The binder, a nanobody, covers a mixed surface of shikimate kinase from a Bacteroidales bacterium: greasy and aromatic side chains set among many charged ones, on helices and the loops beside them. The enzyme phosphorylates shikimate on the pathway to aromatic amino acids. Everything reported here, structures and binding effects alike, is predicted from computed models; nothing has been measured.

Target, shikimate kinase: MHTTDRIFLVGFMGSGKTTAGRKLASRLGWSFIDLDELIERDNGMSVAKIFAERGEEWFRTVESNALREIGNNRNTVISTGGGTPCFFGNMEFMLKNGLTVYLKMTPEKLNRRLSRSTAGRPLLKNIGKKELPGYISALLNERELWYSRAEITIEIERGNISALLSLIKNRLG

Starting nanobody: DVQLVESGGGLVQPGGSLRLSCAASESISSIERLAWYRQGPGEQRELVAVIMSFGNIFYADSVKGRFTISRDNAKNMVYLLMSNLRPEDTAVYYCNRIDYDPWGQGTQVTVSS

A model of the two together, with the target as the first chain:
């Protein structure tokens, strides 16, 4: 039995990690942190701008450091970025320091959600709408190696966290 | 930080082949997504292919079955092998990381009969 002071949400961009994480934290009476928002606040720049100007390598270093800084927070739900588990031993860190939850979503559902909100997702701006489904599928396949290591895998419909909350409370009890 | 320089373009007849190279100034082993793009005359730049660090690959429909992307992390190289070339493949070809704004000069591929 490992500590349940922290819950890490992992999953692809557009899977609803932040919305589900806020709801979960509220229902547990816990704090909520969005890792991307923390990085943006600490650096005075959006994640998209960091990627565009500094490159992915710089971002992944900052992300790894930020993740480890919050790893000592108690009773906290952390929504991680889509790439967070894939670099610098971050998945191993999360497995050791909290309960990991993969919010799984099919490529088809991800495509629908990401297509509607491309205006707010500059990380997809260089990918045409016809290419987006195949690109999402390929990137999800690449990242699934990391996401599937999570201790809980669940599909959430329209932000309904009832099943997730039950699974977590069973682990807490 | 990592500079990517394209080469290997040229003039080729329809049905011909070319191999484009993309040389990186530093290690690419930690770069998740490396891509080839192209921009034809009067066209918007479009994605051609993406190769990921564990070998997952995406191809645009227009080149699927004719083009092969590969990466050699030991040599810091990305390649695009183009086969069965068509006049519609005429473009400046660019190598870049996904979501990175700076672009190289590219390499011109011209397919003409």
């Amino acid at each position: 039995m490992h500590t349940t002071d922290r819950i890490f949400l992992v999953g692809f961009m557009g899977s609803g990690k932040t919305t589900a994480g806020r709801k979960l934290a509220s229902r547990l009476g816990w704090s909520f942190i969005d890792l991307d928002e923390l990085i943006e606040r600490d650096n005075g720049m959006s994640v998209a701008k960091i990627f565009a100007e500094r490159g992915e390598e710089w971002f992944r270093t900052v992300e790894s450091n930020a993740l480890r800084e919050i790893g000592n927070n108690r009773n906290t739900v952390i929504s991680t970025g889509g790439g967070t588990p894939c670099f610098f031993g971050n998945m191993e860190f999360m497995l050791k320091n909290g309960l990991t939850v993969y919010l799984k979503m099919t490529p088809e559902k991800l495509n629908r959600r990401l297509s509607r909100s491309t205006a707010g997702r500059p990380l997809l701006k260089n990918i045409g709408k016809k290419e987006l489904p195949g690109y999402i599928s390929a990137l999800l396949n690449e990242r699934e190696l990391w996401y599937s290591r999570a201790e809980i895998t669940i599909e959430i419909e329209r932000g309904n966290i009832s099943a997730l909350l039950s699974l977590i409370k069973n682990r807490l009890g | 930080d990592v500079q990517l320089v394209e080469s290997g373009g040229g003039l080729v007849q329809p049905g011909g082949s070319l191999r484009l190279s993309c040389a990186a100034s530093e290690s690419i082993s930690s770069i998740e997504r490396l891509a080839w793009y192209r921009q034809g005359p009067g066209e918007q730049r479009e994605l051609v292919a993406v190769i990921m660090s564990f070998g997952n690959i995406f191809y645009a429909d227009s080149v699927k079955g004719r083009f092969t992307i590969s990466r050699d992390n030991a040599k810091n190289m990305v390649y695009l092998l183009m086969s069965n070339l068509r006049p519609e493949d005429t473009a400046v070809y660019y190598c870049n990381r996904i979501d990175y704004d700076p672009w190289g000069q590219g390499t011109q591929v011209t397919v003409s009969s």

Residues are numbered sequentially along each chain, not by an antibody scheme. In the starting model, the binder's CDR2 lies against target residues E131, G134, Y135, A138, L139 and E142. Its CDR1 sits among charged target residues, including E56, E57, R60 and R143. Its CDR3 reaches F51, A52, G55, L123 and K125. Each variant below is compared with the running best, which is at first the starting design.

**Variant 1: F58G**

The mutation F58G is in CDR2. In the running best, F58 packs against the target's E131, G134 and Y135. Removing its side chain is strongly disfavored by the calculation, and the running best stays. The model no longer places G58 reliably against the target. Glycine has no side chain to fill the space of an aromatic ring, which probably matters here.

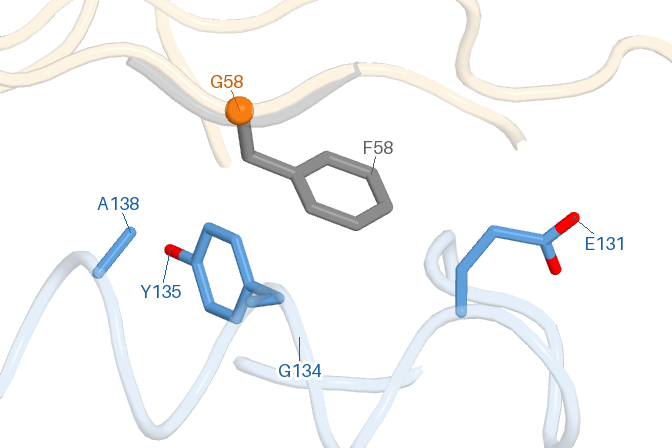
Close-up of F58G laid onto the earlier design's pose, with the old side chain gray, the new one orange and target residues E131, G134, Y135 and A138 blue. Dashes in these pictures mark polar contacts in a single prediction; the text follows the consensus of the predictions, so the two can differ.

**Variant 2: R33G, Y100W**

R33G is in CDR1 and Y100W in CDR3. R33 forms a salt bridge with the target's E56 and packs on L139, but also sits near the like-charged R60 and R143. Y100 packs on G55. The calculation strongly disfavors the pair, so neither mutation is kept. G33 makes no lasting contact, while W100 packs on A52 and its backbone hydrogen-bonds to N126. Binder residue E32 gains a salt bridge with R60, but D101 loses its backbone hydrogen bond with A52. Losing the arginine's charge may hurt, though the two mutations cannot be separated.

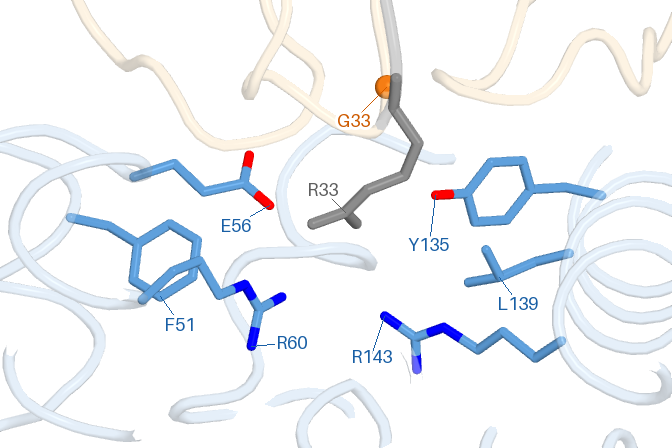
Close-up of R33G with target residues F51, E56, R60, Y135, L139 and R143.

**Variant 3: F58Y, I98F**

This variant changes F58, which packs on E131, G134 and Y135, and CDR3 residue I98, which only grazes L123 and Y135. Together, F58Y and I98F are strongly disfavored by the calculation, and the running best is unchanged. Neither new residue has a dependable modelled position at the interface. Both replacements are aromatic, so loss of aromaticity is no explanation, and the contacts do not show which mutation is at fault.

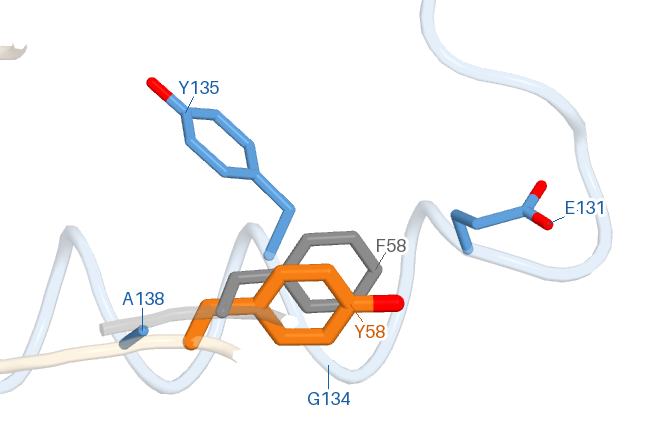
Close-up of F58Y with target residues E131, G134, Y135 and A138.

**Variant 4: R33A, I98S**

R33A replaces the arginine that pairs with E56 and packs on L139; I98S replaces the isoleucine that grazes L123 and Y135. Again the calculation strongly disfavors the combination, and both mutations are dropped. The predicted complex is too uncertain to assign contacts to A33 or S98. The variant gives up a charged side chain and a greasy one at once, and either loss could contribute.

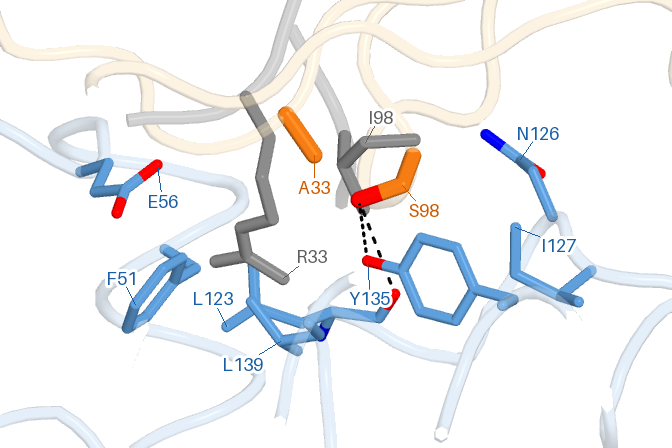
Close-up of R33A and I98S with target residues F51, E56, L123, N126, I127, Y135 and L139.

**Variant 5: R33E**

Here R33E stands alone, reversing the charge of the residue that pairs with E56 and lies near R60 and R143. The variant is disfavored by the calculation, though less severely than those before it, and is not carried forward. E33 hydrogen-bonds to Y135 and packs on Y135 and L139. Elsewhere, E32 gains a salt bridge with R60, while N56 loses its hydrogen bond to E142 and F54 its packing on L145. A likely cost is trading a partner of the acidic E56 for a second acid.

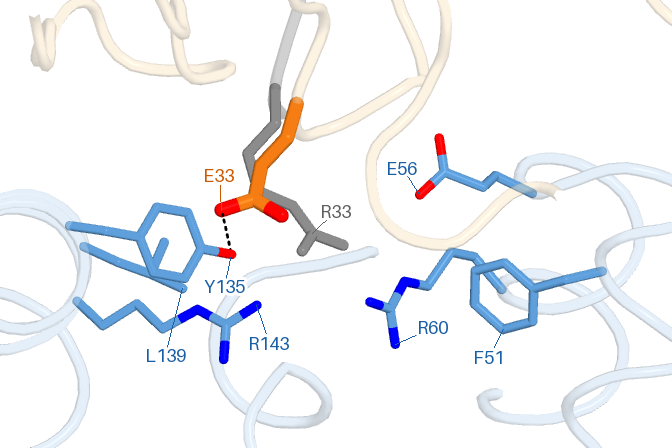
Close-up of R33E with target residues F51, E56, R60, Y135, L139 and R143.

**Variant 6: M52N, D101M**

M52 in CDR2 packs on A138, L139 and E142. D101 in CDR3 packs on A52, shares a backbone-to-backbone hydrogen bond with it, and forms a salt bridge with K125. Changing them to asparagine and methionine is strongly disfavored by the calculation; the running best stands. No trustworthy contacts emerge for N52 or M101. The swap puts a polar group where a greasy one was and removes the charge facing K125, so either mutation may be responsible.

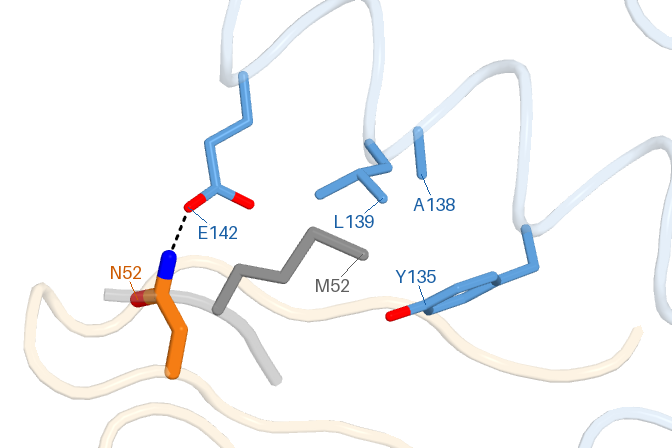
Close-up of M52N with target residues Y135, A138, L139 and E142.

**Variant 7: I31R, F54Q**

I31 in CDR1 packs on E57. F54 in CDR2 packs on E142, L145 and W146, and its backbone hydrogen-bonds to E142. With I31R and F54Q together, the calculation sees essentially no difference, and the running best is retained. R31 packs on F87 and F88. Q54 keeps the backbone hydrogen bond and the packing on E142 and W146, but loses L145. Nearby, S29 gains contact with E57, while E32 loses its salt bridge with R143. Gains and losses may offset each other.

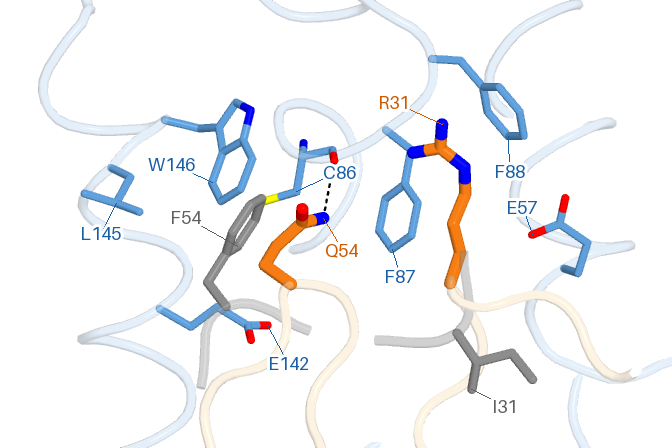
Close-up of F54Q and I31R with target residues E57, C86, F87, F88, E142, L145 and W146.

**Variant 8: Y100F**

Y100F removes only the hydroxyl group from a CDR3 tyrosine that packs on G55. The calculation neither favors nor disfavors the change, and Y100 stays in the running best. F100 still packs on G55, and D99 gains a backbone-to-backbone hydrogen bond with A52. The hydroxyl seems to contribute little, consistent with its having no hydrogen bond to the target in the starting model.

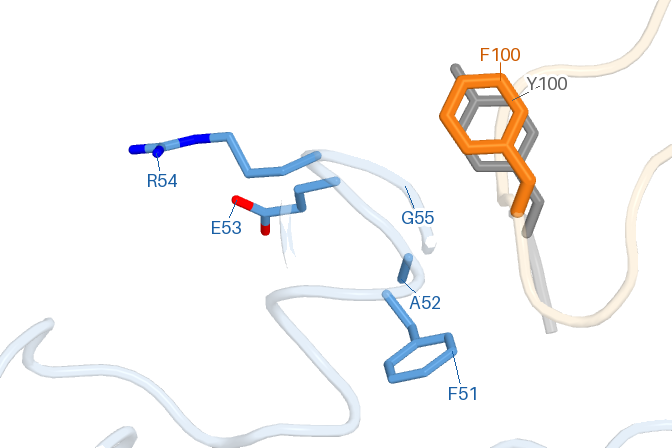
Close-up of Y100F with target residues F51, A52, E53, R54 and G55.

**Variant 9: G55M**

G55M concerns the binder's own G55, in CDR2, which has only marginal contact with E142. This mutation is favored by the calculation and becomes part of the running best. M55 itself touches E142 no more firmly. Elsewhere, M52 now packs on Y135 and I98 on I127, while E32 loses F87, Y100 loses the target's G55, and D101 loses its backbone hydrogen bond with A52. These mixed changes do not clearly explain the gain.

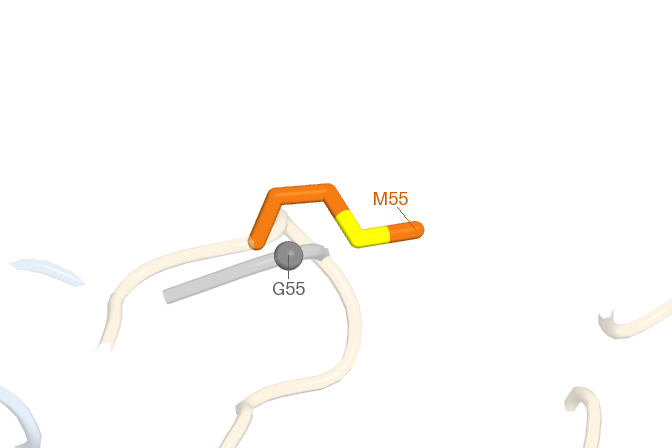
Close-up of G55M; no target residue lies close enough to be drawn.

**Variant 10: S53N, R97H**

Now tested on the background carrying M55, S53N alters a CDR2 serine whose backbone and side chain both hydrogen-bond to E142. R97H alters a CDR3 arginine that grazes E57. The pair is strongly disfavored by the calculation and is set aside. N53 keeps the backbone hydrogen bond but not the side-chain one, and H97 has no lasting contact. I98 gains a backbone hydrogen bond to N126. These modest changes do not account for so large a drop.

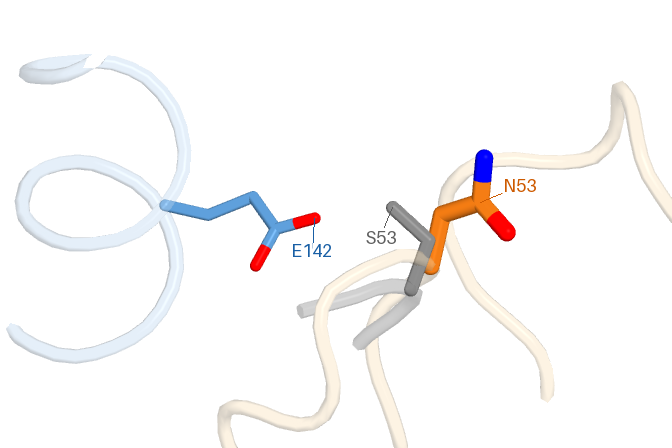
Close-up of S53N with target residue E142.

**Variant 11: F58K**

F58 still packs on E131, G134 and Y135 when F58K is introduced. The lysine is strongly disfavored by the calculation, leaving the running best as it was. K58 has no reliable modelled contacts, despite the acidic E131 nearby. A flexible, charged chain is probably a poor substitute for an aromatic ring at this spot.

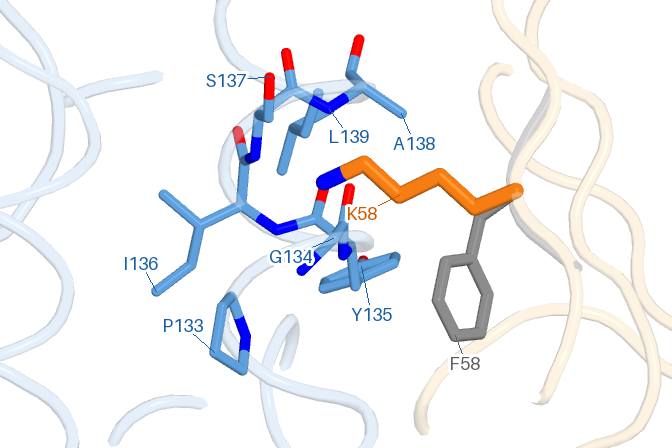
Close-up of F58K laid onto the earlier design's pose, with target residues P133, G134, Y135, I136, S137, A138 and L139.

**Variant 12: N56D, F58H**

N56 in CDR2 packs on N141 and E142 and hydrogen-bonds to E142; F58 packs on E131, G134 and Y135. Replacing them with aspartate and histidine is strongly disfavored by the calculation, so both original residues remain. The model gives no firm placement for D56 or H58. D56 would bring a negative charge towards E142, and histidine is more polar than phenylalanine. Either could hurt, and the variant does not tell them apart.

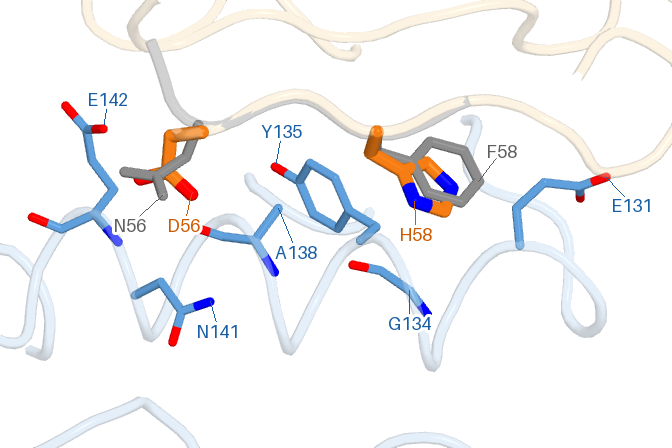
Close-up of F58H and N56D laid onto the earlier design's pose, with target residues E131, G134, Y135, A138, N141 and E142.

**Variant 13: F54L, F58D**

F54L changes the phenylalanine that packs on E142, L145 and W146, and F58D the one that packs on E131, G134 and Y135. The calculation strongly disfavors this variant too, and neither mutation is carried forward. Contacts for L54 and D58 cannot be read with confidence. An acid at 58, close to E131, is a plausible problem, but the part played by F54L remains open.

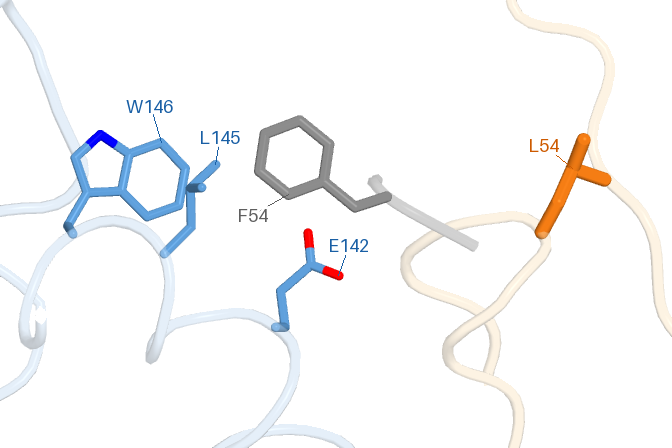
Close-up of F54L laid onto the earlier design's pose, with target residues E142, L145 and W146.

**Variant 14: F58M**

F58M keeps a greasy side chain next to E131, G134 and Y135 but removes the aromatic ring. Even so, it is strongly disfavored by the calculation, and F58 stays. M58 does not settle into a dependable predicted contact. Greasiness alone therefore seems insufficient here; the ring itself probably matters.

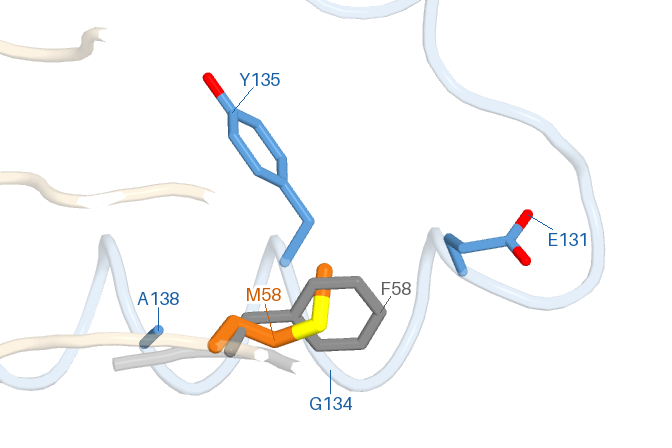
Close-up of F58M with target residues E131, G134, Y135 and A138.

**Variant 15: E32D, S53Y**

E32 in CDR1 forms a salt bridge with R143 but sits near the acids E56 and E142. S53 hydrogen-bonds to E142 through both backbone and side chain. Combining E32D with S53Y is strongly disfavored by the calculation, and the running best holds. D32 keeps the salt bridge and packs on F87; Y53 keeps only the backbone hydrogen bond. R33 loses its packing on L139, and I98 its packing on I127. Tyrosine's bulk may disturb the fit, but the contacts do not settle the cause.

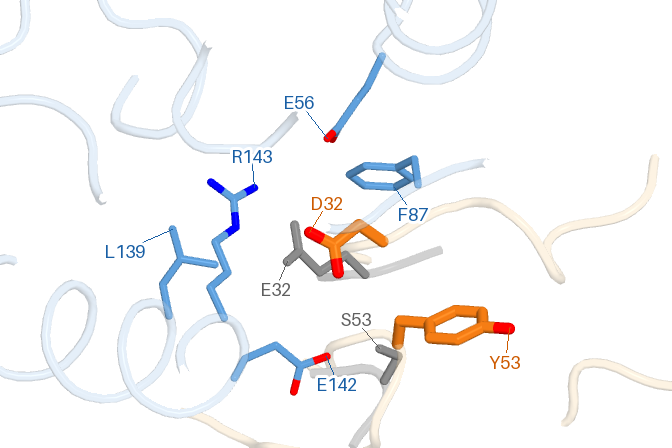
Close-up of E32D and S53Y with target residues E56, F87, L139, E142 and R143.

**Variant 16: S53A, F58Y**

S53A removes the serine side chain that hydrogen-bonds to E142, and F58Y adds a hydroxyl to the ring packing on E131, G134 and Y135. The pair is favored by the calculation, and both mutations join M55 in the running best. A53 keeps the backbone hydrogen bond to E142, and Y58 packs on the same three residues as before. Retaining an aromatic ring at 58 probably helps preserve the interface. Which mutation brings the gain is unresolved, as is why F58Y fared badly beside I98F on the earlier background.

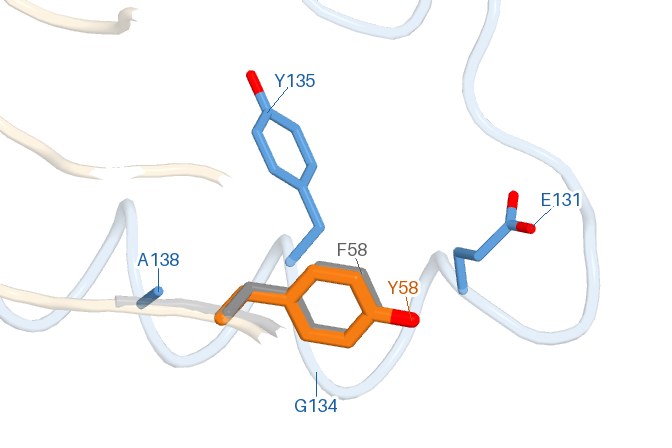
Close-up of F58Y with target residues E131, G134, Y135 and A138.

**Variant 17: S30P, R33Q**

In CDR1, S30 only brushes F87, while R33 pairs with E56, packs on L123 and L139, and lies near the like-charged R60 and R143. S30P with R33Q is favored by the calculation, and both mutations enter the running best. P30 has no lasting contact, but Q33 hydrogen-bonds to Y135. I31 now packs on E56 and E57, and S29 on E57; E32 loses its salt bridge with R143. An uncharged, polar Q33 may suit this mixed-charge area by avoiding repulsion from R60 and R143, though S30P could also contribute.

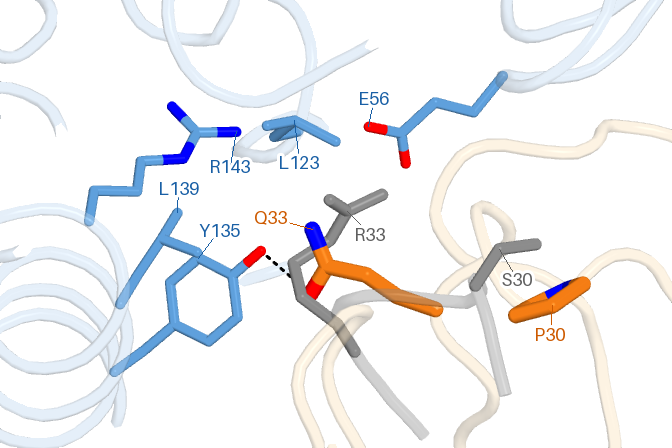
Close-up of R33Q and S30P with target residues E56, L123, Y135, L139 and R143.

**Variant 18: Y58A, D99R**

Y58 packs on E131, G134 and Y135. D99 in CDR3 packs on F51 and L123, and its side chain hydrogen-bonds to the backbone of L123. Y58A with D99R is strongly disfavored by the calculation, and neither is adopted. A58 and R99 have no credible modelled contacts. Alanine lacks the ring, and arginine reverses the charge near K125; both may contribute.

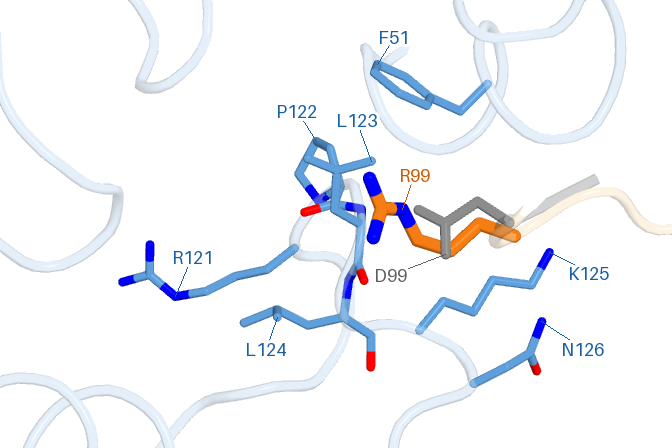
Close-up of D99R laid onto the earlier design's pose, with target residues F51, R121, P122, L123, L124, K125 and N126.

**The overall best**

The best design is variant 17, which carries S30P, R33Q, S53A, G55M and F58Y. It is strongly favored by the calculation over the starting design, and its predicted interface is confident.

Final nanobody: DVQLVESGGGLVQPGGSLRLSCAASESISPIEQLAWYRQGPGEQRELVAVIMAFMNIYYADSVKGRFTISRDNAKNMVYLLMSNLRPEDTAVYYCNRIDYDPWGQGTQVTVSS

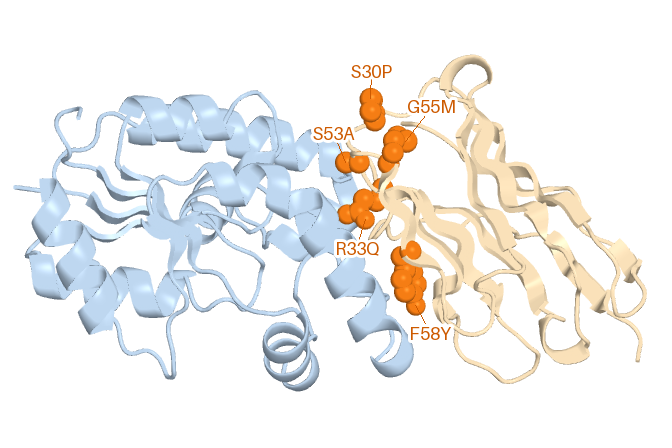
The whole final complex, with the target pale blue, the binder pale orange and the side chains that differ from the start shown as orange spheres.

**What this target wants from a binder**

The predictions favor an aromatic residue at binder position 58, against E131, G134 and Y135. Phenylalanine and tyrosine both appear in favored designs, while glycine, lysine and methionine each fail alone. Histidine, aspartate and alanine fail too, but in pairs.

Elsewhere in CDR2, M52 offers a greasy surface to Y135, A138 and L139, and F54 packs on C86, F87, E142 and W146. Both are sensible to keep, though neither was tested alone. Position 53 accepts a small alanine, position 55 favors methionine for reasons the contacts leave unclear, and N56 supplies hydrogen bonds to A138, N141 and E142.

In CDR1, position 33 appears to suit a neutral, polar glutamine that can reach Y135; glutamate there is disfavored on its own. I31 packs across E56, E57, R60, F87 and F88, while E32 hydrogen-bonds to the backbone of E56 and E57.

In CDR3, the acids D99 and D101 look worth keeping, the first for L123 and the second for A52 and its salt bridge with K125. Position 100 tolerates tyrosine or phenylalanine.

What to avoid, above all, is losing the ring at 58. Adding acids beside E56, E131 or E142 also looks risky, as does removing the acids that face the loop around K125, although the evidence for the latter comes only from paired mutations.